# Minibinder substitutions against an HTH marR-type domain-containing protein

The target was a bacterial HTH marR-type domain-containing protein.

Target sequence: MARKQLVQRSRNSFTRLARFFNQLMREQLMCGPVTVQQCYTLEALVDGPKTMNELAAEVALHQSTLTRVVEKLEKQNLVQRRRLAHNQRSVEVQITEAGKQTYKLLDKASSQMISDLLDHISRERQVTIVEAMEEVAELLNPGNEAFQKLLKGCRCNIQEKR

Starting binder sequence: QDVEELFQELKQELEQLFEKHINSPQLRFFGKLFKNMLELMRELYKLQEKVMKQQGASPEERQEAEEDFKRQMRQFYQKAKSMFLSLVAQNQ

Predicted complex (target, then binder):
Amino acid sequence: MARKQLVQRSRNSFTRLARFFNQLMREQLMCGPVTVQQCYTLEALVDGPKTMNELAAEVALHQSTLTRVVEKLEKQNLVQRRRLAHNQRSVEVQITEAGKQTYKLLDKASSQMISDLLDHISRERQVTIVEAMEEVAELLNPGNEAFQKLLKGCRCNIQEKR
Amino acid sequence: QDVEELFQELKQELEQLFEKHINSPQLRFFGKLFKNMLELMRELYKLQEKVMKQQGASPEERQEAEEDFKRQMRQFYQKAKSMFLSLVAQNQ
């Protein structure tokens, strides 16, 4: 009984947070004129170039959607695409200096929003709440073996029913 | 009207909207968020303009980008105002 209520409270909390951030992102109230998908794509490229496949997996976009996102960023001179000389099927995407400067502005604005949000939480509670959120986020990380093992059972059943 | 003039106009309208409401932590947070986002748009425009000039964009291409950016700023303002007023109504 107490376990069932805890599960429902957790579901409700995750849903409310997701709806809030999705609304801000969908209405472009968080990233300005750069779409959320463009912002995530720039973020994923900050640490170095990636293939389209690697990038699609990291930002969780279908390849066709990512292609459109990268095309717009390239038109804005924020990224560059190159075919790898030894593998013409592999397209590598690299952030430009203008793209890094764009991301720095976006990161500063996002960080300011989070700082302002944390200011509404007592200092004694801030670290505990963040650590709890980090624990959940790590569990739900696509690379987490325990979580992927659970999902693998569900995916295999779906594929077999086709 | 250029982008800087539009920015100053919309900033002033947001500030007036924010001042009309009693000290509410939620409304203060959103007011600050929307003002900060408008500042971000202004800074992103400055960067885009610099990059387009460096890449040799034609005057027609630069004018088109400016008009598109102004349209985006106006759209942002309308969405932010709508969301803010909805929150005001919820707080009664």
């Amino acid at each position: 009984m107490a376990r069932k209520q805890l599960v429902q409270r957790s579901r409700n909390s995750f849903t409310r947070l997701a709806r809030f951030f999705n609304q801000l992102m969908r209405e472009q109230l968080m990233c300005g004129p750069v779409t959320v998908q463009q912002c995530y794509t720039l973020e994923a490229l900050v640490d170095g170039p990636k293939t389209m496949n690697e990038l699609a997996a990291e930002v969780a976009l279908h390849q066709s959607t990512l292609t459109r996102v990268v095309e717009k960023l390239e038109k804005q001179n924020l990224v560059q695409r190159r075919r790898l000389a030894h593998n013409q099927r592999s397209v590598e995407v690299q952030i430009t200096e203008a793209g890094k400067q764009t991301y720095k502005l976006l990161d500063k604005a996002s960080s300011q929003m989070i700082s302002d949000l944390l200011d509404h939480i007592s200092r004694e509670r801030q670290v505990t709440i963040v650590e709890a959120m980090e624990e959940v986020a790590e569990l739900l990380n696509p690379g987490n073996e325990a979580f992927q093992k659970l999902l693998k059972g569900c995916r295999c059943n779906i594929q077999e029913k086709r | 009207q250029d982008v800087e003039e539009l920015f100053q106009e919309l900033k002033q309208e947001l500030e007036q909207l924010f001042e009309k409401h009693i000290n509410s932590p939620q409304l203060r947070f959103f007011g600050k968020l929307f003002k900060n986002m408008l500042e971000l748009m202004r800074e992103l425009y400055k960067l885009q303009e610099k990059v387009m000039k460096q890449q040799g964009a034609s005057p027609e291409e630069r004018q088109e980008a400016e008009e598109d950016f102004k349209r985006q700023m106006r759209q942002f303002y309308q969405k932010a105002k709508s969301m803010f007023l909805s929150l005001v109504a919820q707080n009664q």

All structures and effects on binding described here came from computer prediction, and none was measured.

## The second helix and its third-helix neighbors

The first mutant changed E to A at position 43, in the binder's second helix, where the glutamate lay against the target's L105. It scored about level with the starting design, which remained the incumbent. Alanine still reached L105, so that contact apparently needed neither the charge nor the length.

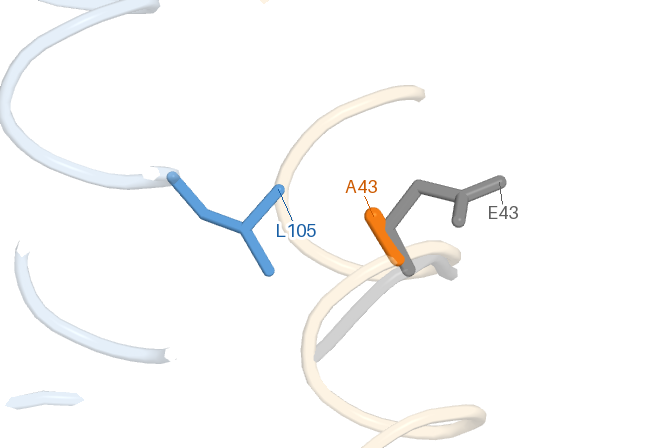
E to A at position 43 beside the target's L105, with the old side chain gray, the new one orange and target residues blue. Only one of the repeated predictions is pictured each time, with dashes for its possible hydrogen bonds; some don't hold up in repeat predictions, and the text doesn't count them.

Next came F to Q at position 30, K to Q at position 79 and A to D at position 80. F30 had rested on the target's F20, while in the third helix K79 met the target's E27 and A80 grazed its L29. This was a far poorer predicted binder. Q30 lost the F20 contact, Q79 hardly reached E27, and D80 put a negative charge near that same glutamate. Lost packing and repulsion were both plausible causes.

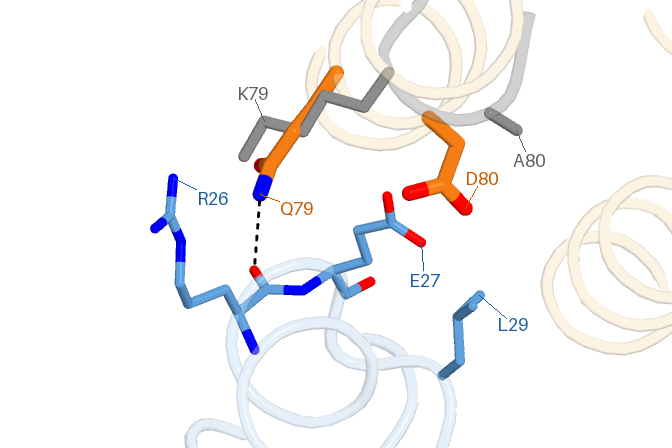
K to Q at position 79 and A to D at position 80, with the target's R26, E27 and L29.

L to I at position 40 altered a mid-helix leucine that touched the target's L105, L106 and A109. The mutant scored below the incumbent. Isoleucine kept L105 and A109 but missed L106, which suggested that branching closer to the backbone fitted this nonpolar patch less well.

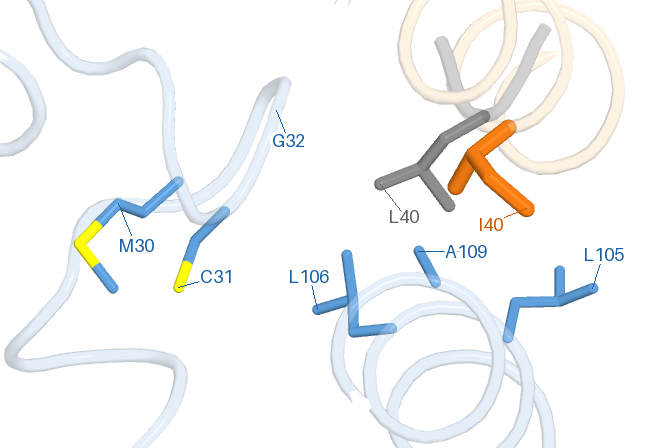
L to I at position 40, with target residues including L105, L106 and A109.

Near the start of the second helix, F to L at position 29 replaced a ring lying across the target's M113, D116, L117 and H120. The result was a poorer predicted binder. Leucine no longer reached M113, probably because it could not span as much surface as the ring.

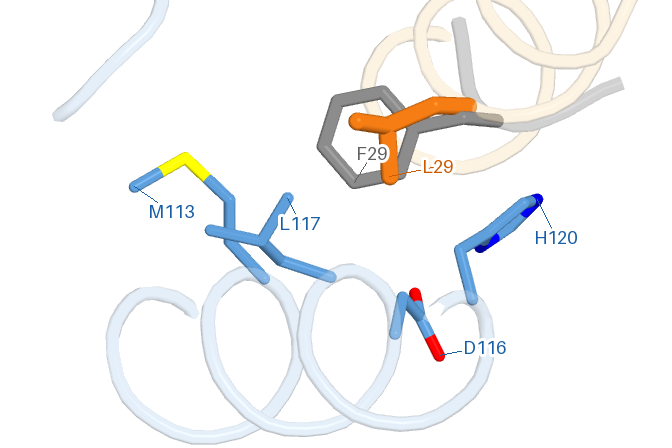
F to L at position 29, with the target's M113, D116, L117 and H120.

M to L at position 37 involved a side chain that bridged the target's loop residue M30 and helical A109. Predicted binding was essentially unchanged. Leucine settled against the target's L29 instead, perhaps trading one nonpolar contact for another.

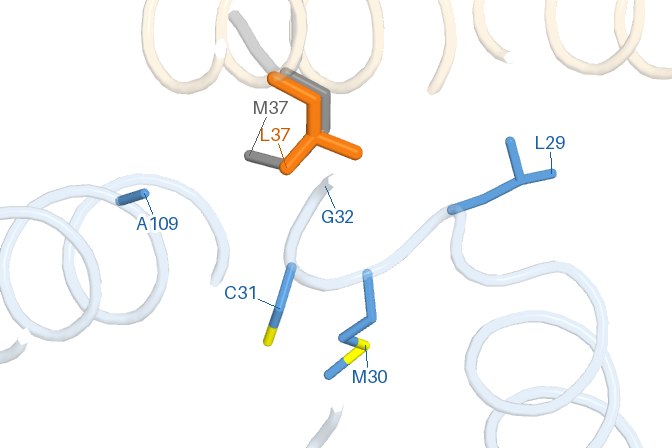
M to L at position 37, with the target's L29 to G32 loop and A109.

Another mutant combined K to E at position 32, F to R at position 34 and Q to E at position 72. K32 had formed a salt bridge with the target's D116, F34 leaned on its L29, and Q72 brushed its P33. The combination scored far below the incumbent. E32 lost steady contact with the target, and the binder's F29 came away from D116. R34 kept L29 and gained a salt bridge to the target's E27, while E72 stayed marginal. Reversing the charge beside D116 was a likely culprit, though it was not tested alone.

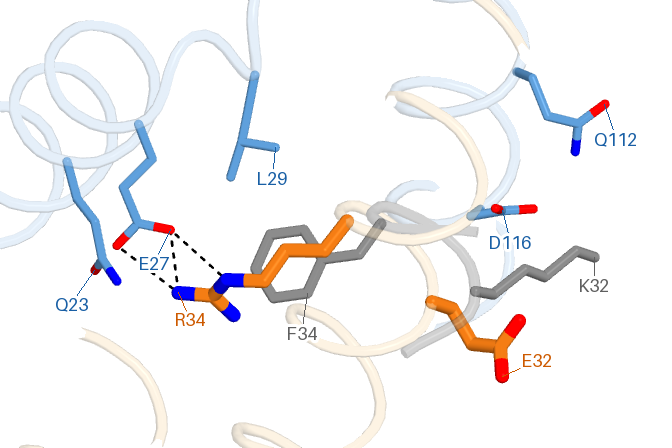
F to R at position 34 and K to E at position 32, with target residues including E27, L29 and D116.

## Around the target's P33 and E27

Q to A at position 16 was made together with L to Y at position 44 and K to R at position 79. Q16, in the first helix, had no lasting target contact. L44 sat among the target's P33, T102 and L105, and K79 lay against its E27. The mutant was a better predicted binder and became the incumbent, carrying all three substitutions forward.

A16 stayed clear of the target. Y44 gave up L105 but kept P33 and T102 and hydrogen-bonded to the target's Q76, whose backbone also gained a hydrogen bond from the binder's Q48. R79 bonded to the backbone of E27. These polar contacts may have helped, but no single substitution could be credited.

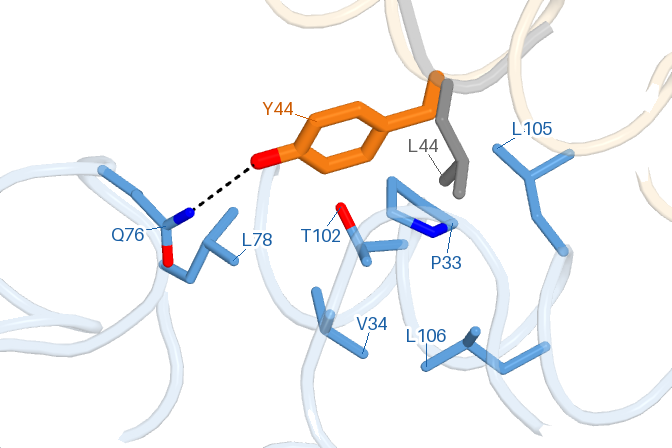
L to Y at position 44, with target residues including P33, Q76, T102 and L105.

The following mutant carried F to I at position 30, E to I at position 43 and R to E at position 79. The old residues had touched the target's F20, L105 and E27 backbone, respectively. It scored below the incumbent. Both isoleucines kept their partners, whereas E79 lost the hydrogen bond and brought like charge close to E27, making repulsion the most obvious suspect.

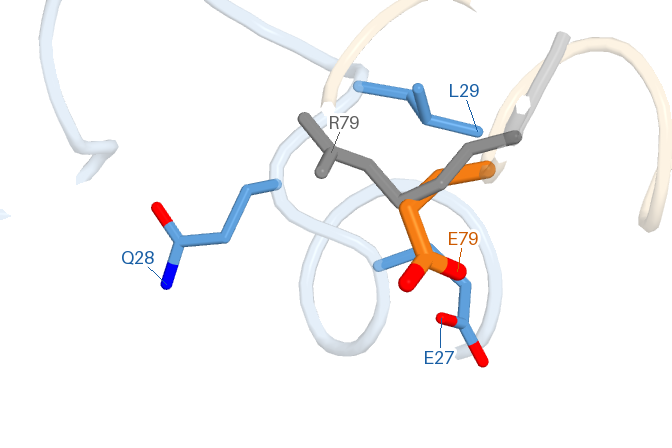
R to E at position 79, with the target's E27, Q28 and L29.

Then came F to M at position 34, M to S at position 37 and Y to I at position 44. F34 had contacted the target's L29, M37 its A109, and Y44 its P33, T102 and Q76. The prediction was much the same, so the incumbent stayed. M34 held on to L29, S37 hydrogen-bonded to that residue's backbone, and I44 retained only P33. Either gains offset losses, or the tyrosine's extra contacts mattered little.

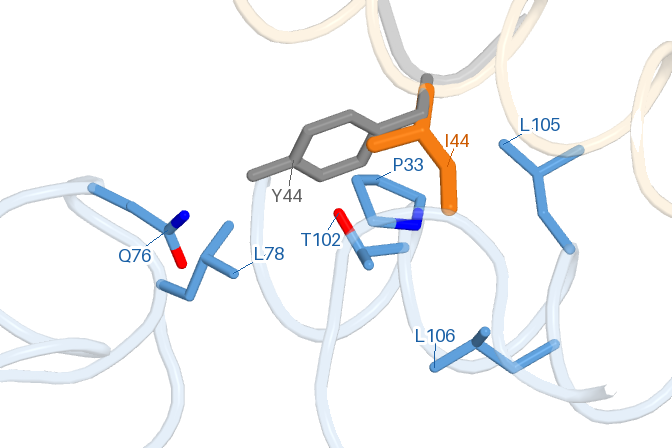
Y to I at position 44, with target residues including P33, Q76 and T102.

M to Q at position 37 put an amide in place of the methionine touching the target's A109. This mutant scored on a par with the incumbent. Glutamine lay against the target's M30 and hydrogen-bonded to the backbone of its C31 and G32. The loop seemed to accept polar partners as readily as nonpolar ones, perhaps because such bonds only repay the cost of shedding water.

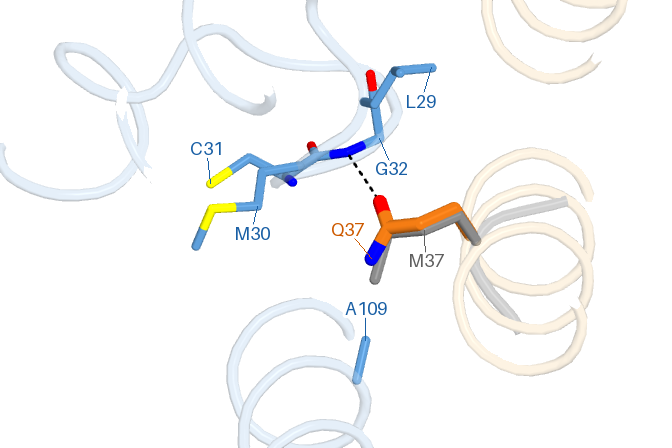
M to Q at position 37, with target residues including M30, C31, G32 and A109.

## Toward the ends of the second helix

L to W at position 33, N to Y at position 36 and L to T at position 47 were tried together. L33 had rested on the target's M113, N36 skimmed its Q112 and D116, and L47 covered its A98, Q101 and T102. They gave a poorer predicted binder.

W33 added the target's L24 and M30 and a hydrogen bond to its L29 backbone. Y36 spread over Q112, M113 and D116, bonding to the last. However, the binder's F29 and K32 both lost D116, salt bridge included, and T47 kept only A98. The big rings may have displaced useful contacts, or threonine may have been too short.

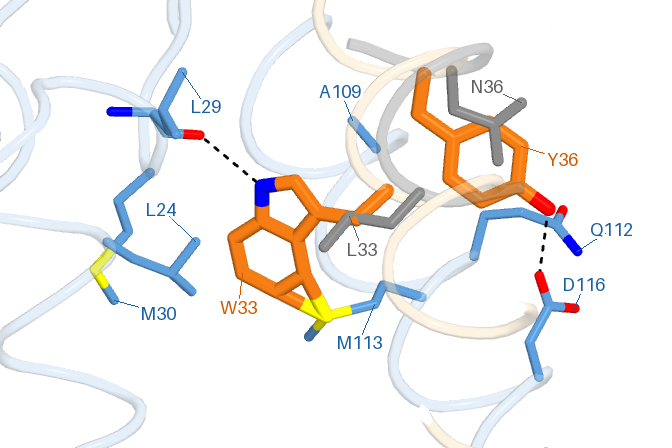
L to W at position 33 and N to Y at position 36, with target residues including L24, M30, M113 and D116.

The next mutant had R to D at position 28, Y to L at position 44 and Q to K at position 48. R28 had no persistent target partner. Y44 and Q48 both hydrogen-bonded to the target's Q76, and Y44 also touched its P33 and T102. Predicted binding hardly moved, and nothing was kept. Both bonds to Q76 vanished, as did the K32 salt bridge. Meanwhile L44 regained the target's L105, D28 bonded to its H120, and the binder's N36 bonded to D116, possibly making up the difference.

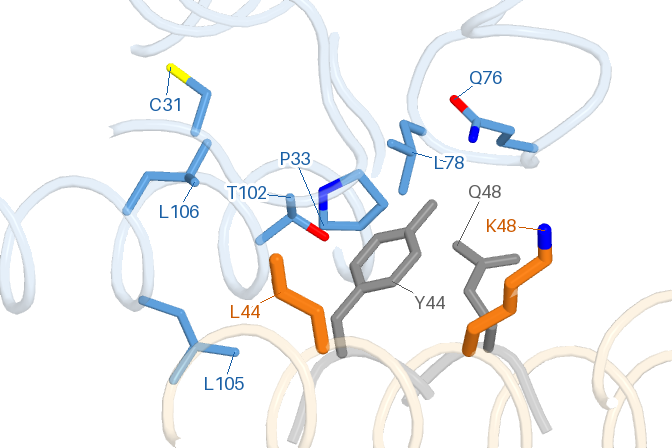
Y to L at position 44 and Q to K at position 48, with target residues including P33, Q76 and L105.

At the far end of the helix, Q to R at position 55 replaced a residue hydrogen-bonded to the target's N77. The mutant scored about even with the incumbent. Arginine lay against N77 without the bond, suggesting that this peripheral contact was undemanding.

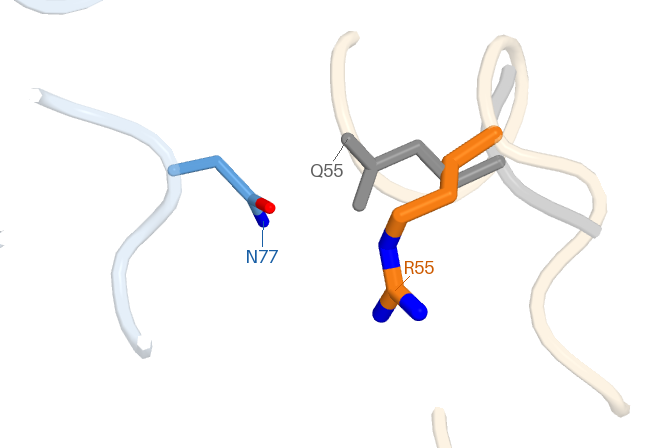
Q to R at position 55, with the target's N77.

## The target's F20, T102 and L29 surfaces

F to R at position 30 was combined with Y to F at position 44 and L to F at position 47. F30 had met the target's F20, Y44 its P33, T102 and Q76, and L47 its A98, Q101 and T102. This mutant scored far below the incumbent. R30 still touched F20, F44 lacked the hydroxyl needed to bond with Q76, and F47 lost T102. Since mutants without that bond had held level before, a charge against F20 or a poorly fitting ring at position 47 seemed the likelier cause.

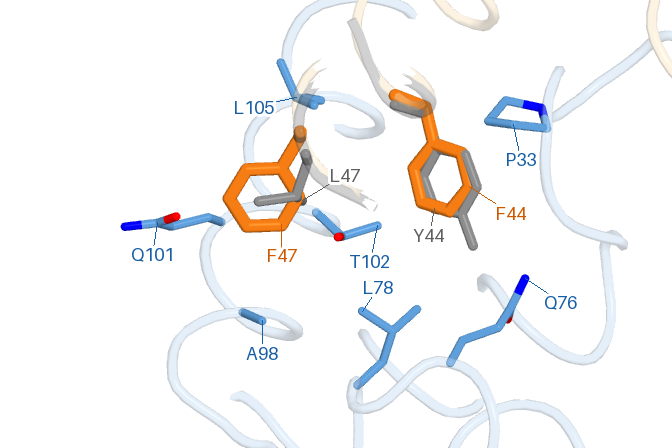
Y to F at position 44 and L to F at position 47, with target residues including Q76, A98, Q101 and T102.

F to V at position 30 shrank the side chain facing the target's F20. It produced a better predicted binder, which took over as the incumbent. Valine kept the F20 contact, while the binder's F34 gained the target's L24 and the binder's M83 reached F20. A compact nonpolar residue probably let its neighbors settle closer. The similar isoleucine had appeared only alongside other substitutions, including E79, which could have masked any benefit.

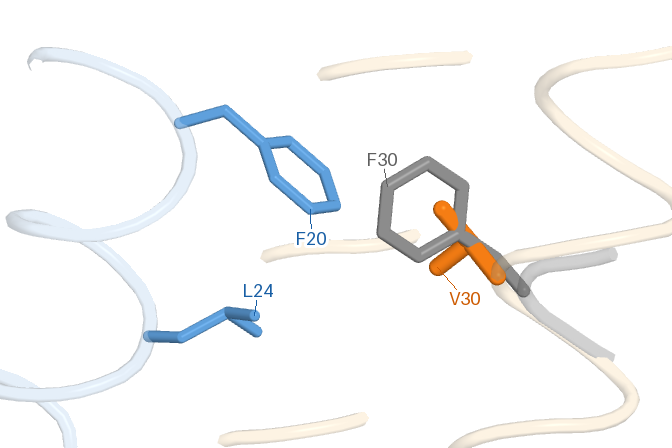
F to V at position 30, with the target's F20 and L24.

A to P at position 80 changed a third-helix residue that only grazed the target's L29. The mutant was a far poorer predicted binder. Proline grazed L29 too, but elsewhere V30 lost the target's F20, F34 lost its L24, and the K32 salt bridge broke. Proline cannot donate a helical backbone hydrogen bond, so it likely distorted the helix and shifted the interface.

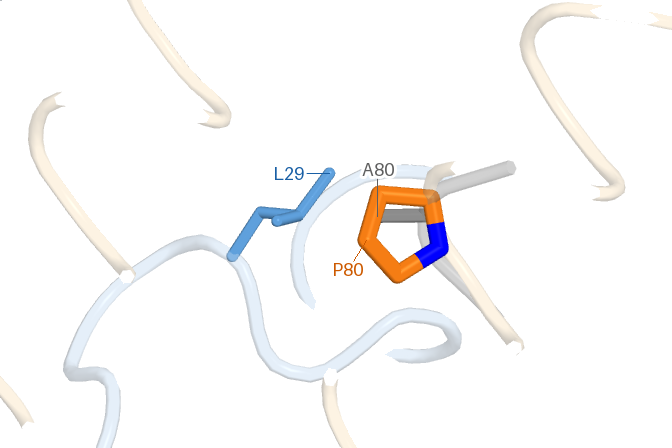
A to P at position 80, with the target's L29.

Another mutant joined F to L at position 34, M to Q at position 37 and S to R at position 86. F34 had touched the target's L24 and L29, M37 touched its C31, and S86 had no regular partner. It scored roughly the same as the incumbent and was not adopted. L34 kept only L29, Q37 again bonded to the loop backbone, and R86 formed a salt bridge with the target's E27. Those gains may have been offset by the lost L24 contact and by the binder's M83 leaving F20.

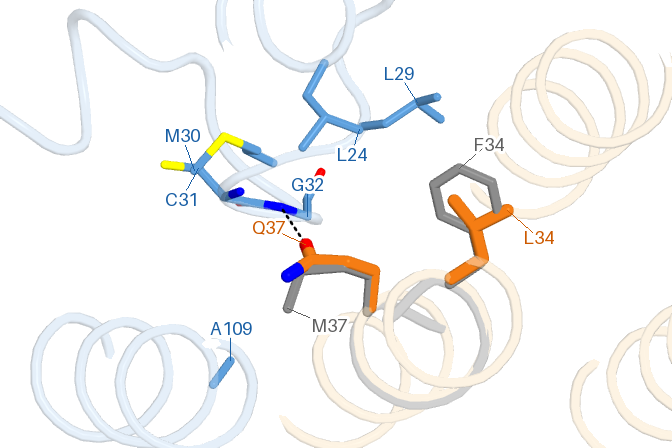
M to Q at position 37 and F to L at position 34, with target residues including L24, L29, C31 and G32.

## The interface as a whole

The best design carried Q to A at position 16, F to V at position 30, L to Y at position 44 and K to R at position 79. It was a better predicted binder than the start, with a confidently modelled interface.

Final binder sequence: QDVEELFQELKQELEALFEKHINSPQLRFVGKLFKNMLELMREYYKLQEKVMKQQGASPEERQEAEEDFKRQMRQFYQRAKSMFLSLVAQNQ

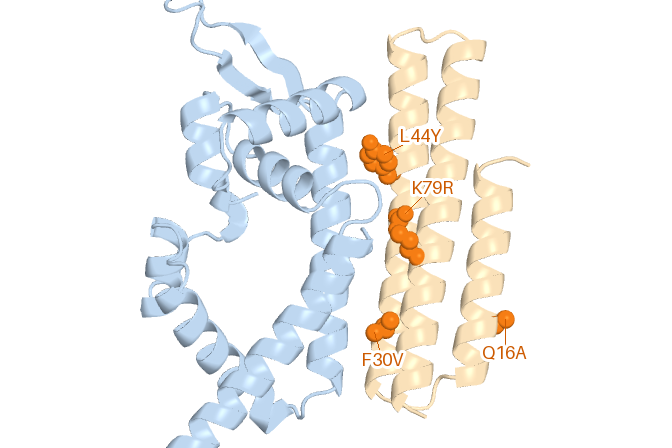
The final complex, with the target pale blue, the binder pale orange and side chains that differ from the start as orange spheres.

The predictions favored a largely nonpolar face on the binder's second helix, with shape mattering more than bulk. Single substitutions gave the clearest evidence: phenylalanine over leucine at position 29 against the target's M113 and L117, valine over phenylalanine at position 30 against its F20, and leucine over isoleucine at position 40 against its L105 and L106.

Combined substitutions pointed more tentatively to leucine at binder positions 33 and 47, lysine at 32 facing the target's D116, and arginine at 79 facing its E27. Position 44 accepted tyrosine or, with accompanying changes, an aliphatic residue against the target's P33. Positions 37, 43 and 55 were tolerant, and extra hydrogen bonds did not reliably improve predicted binding.

The predictions argued against proline at binder position 80 and, less directly, against acidic residues near the target's E27 or D116 and polar or charged side chains facing its F20.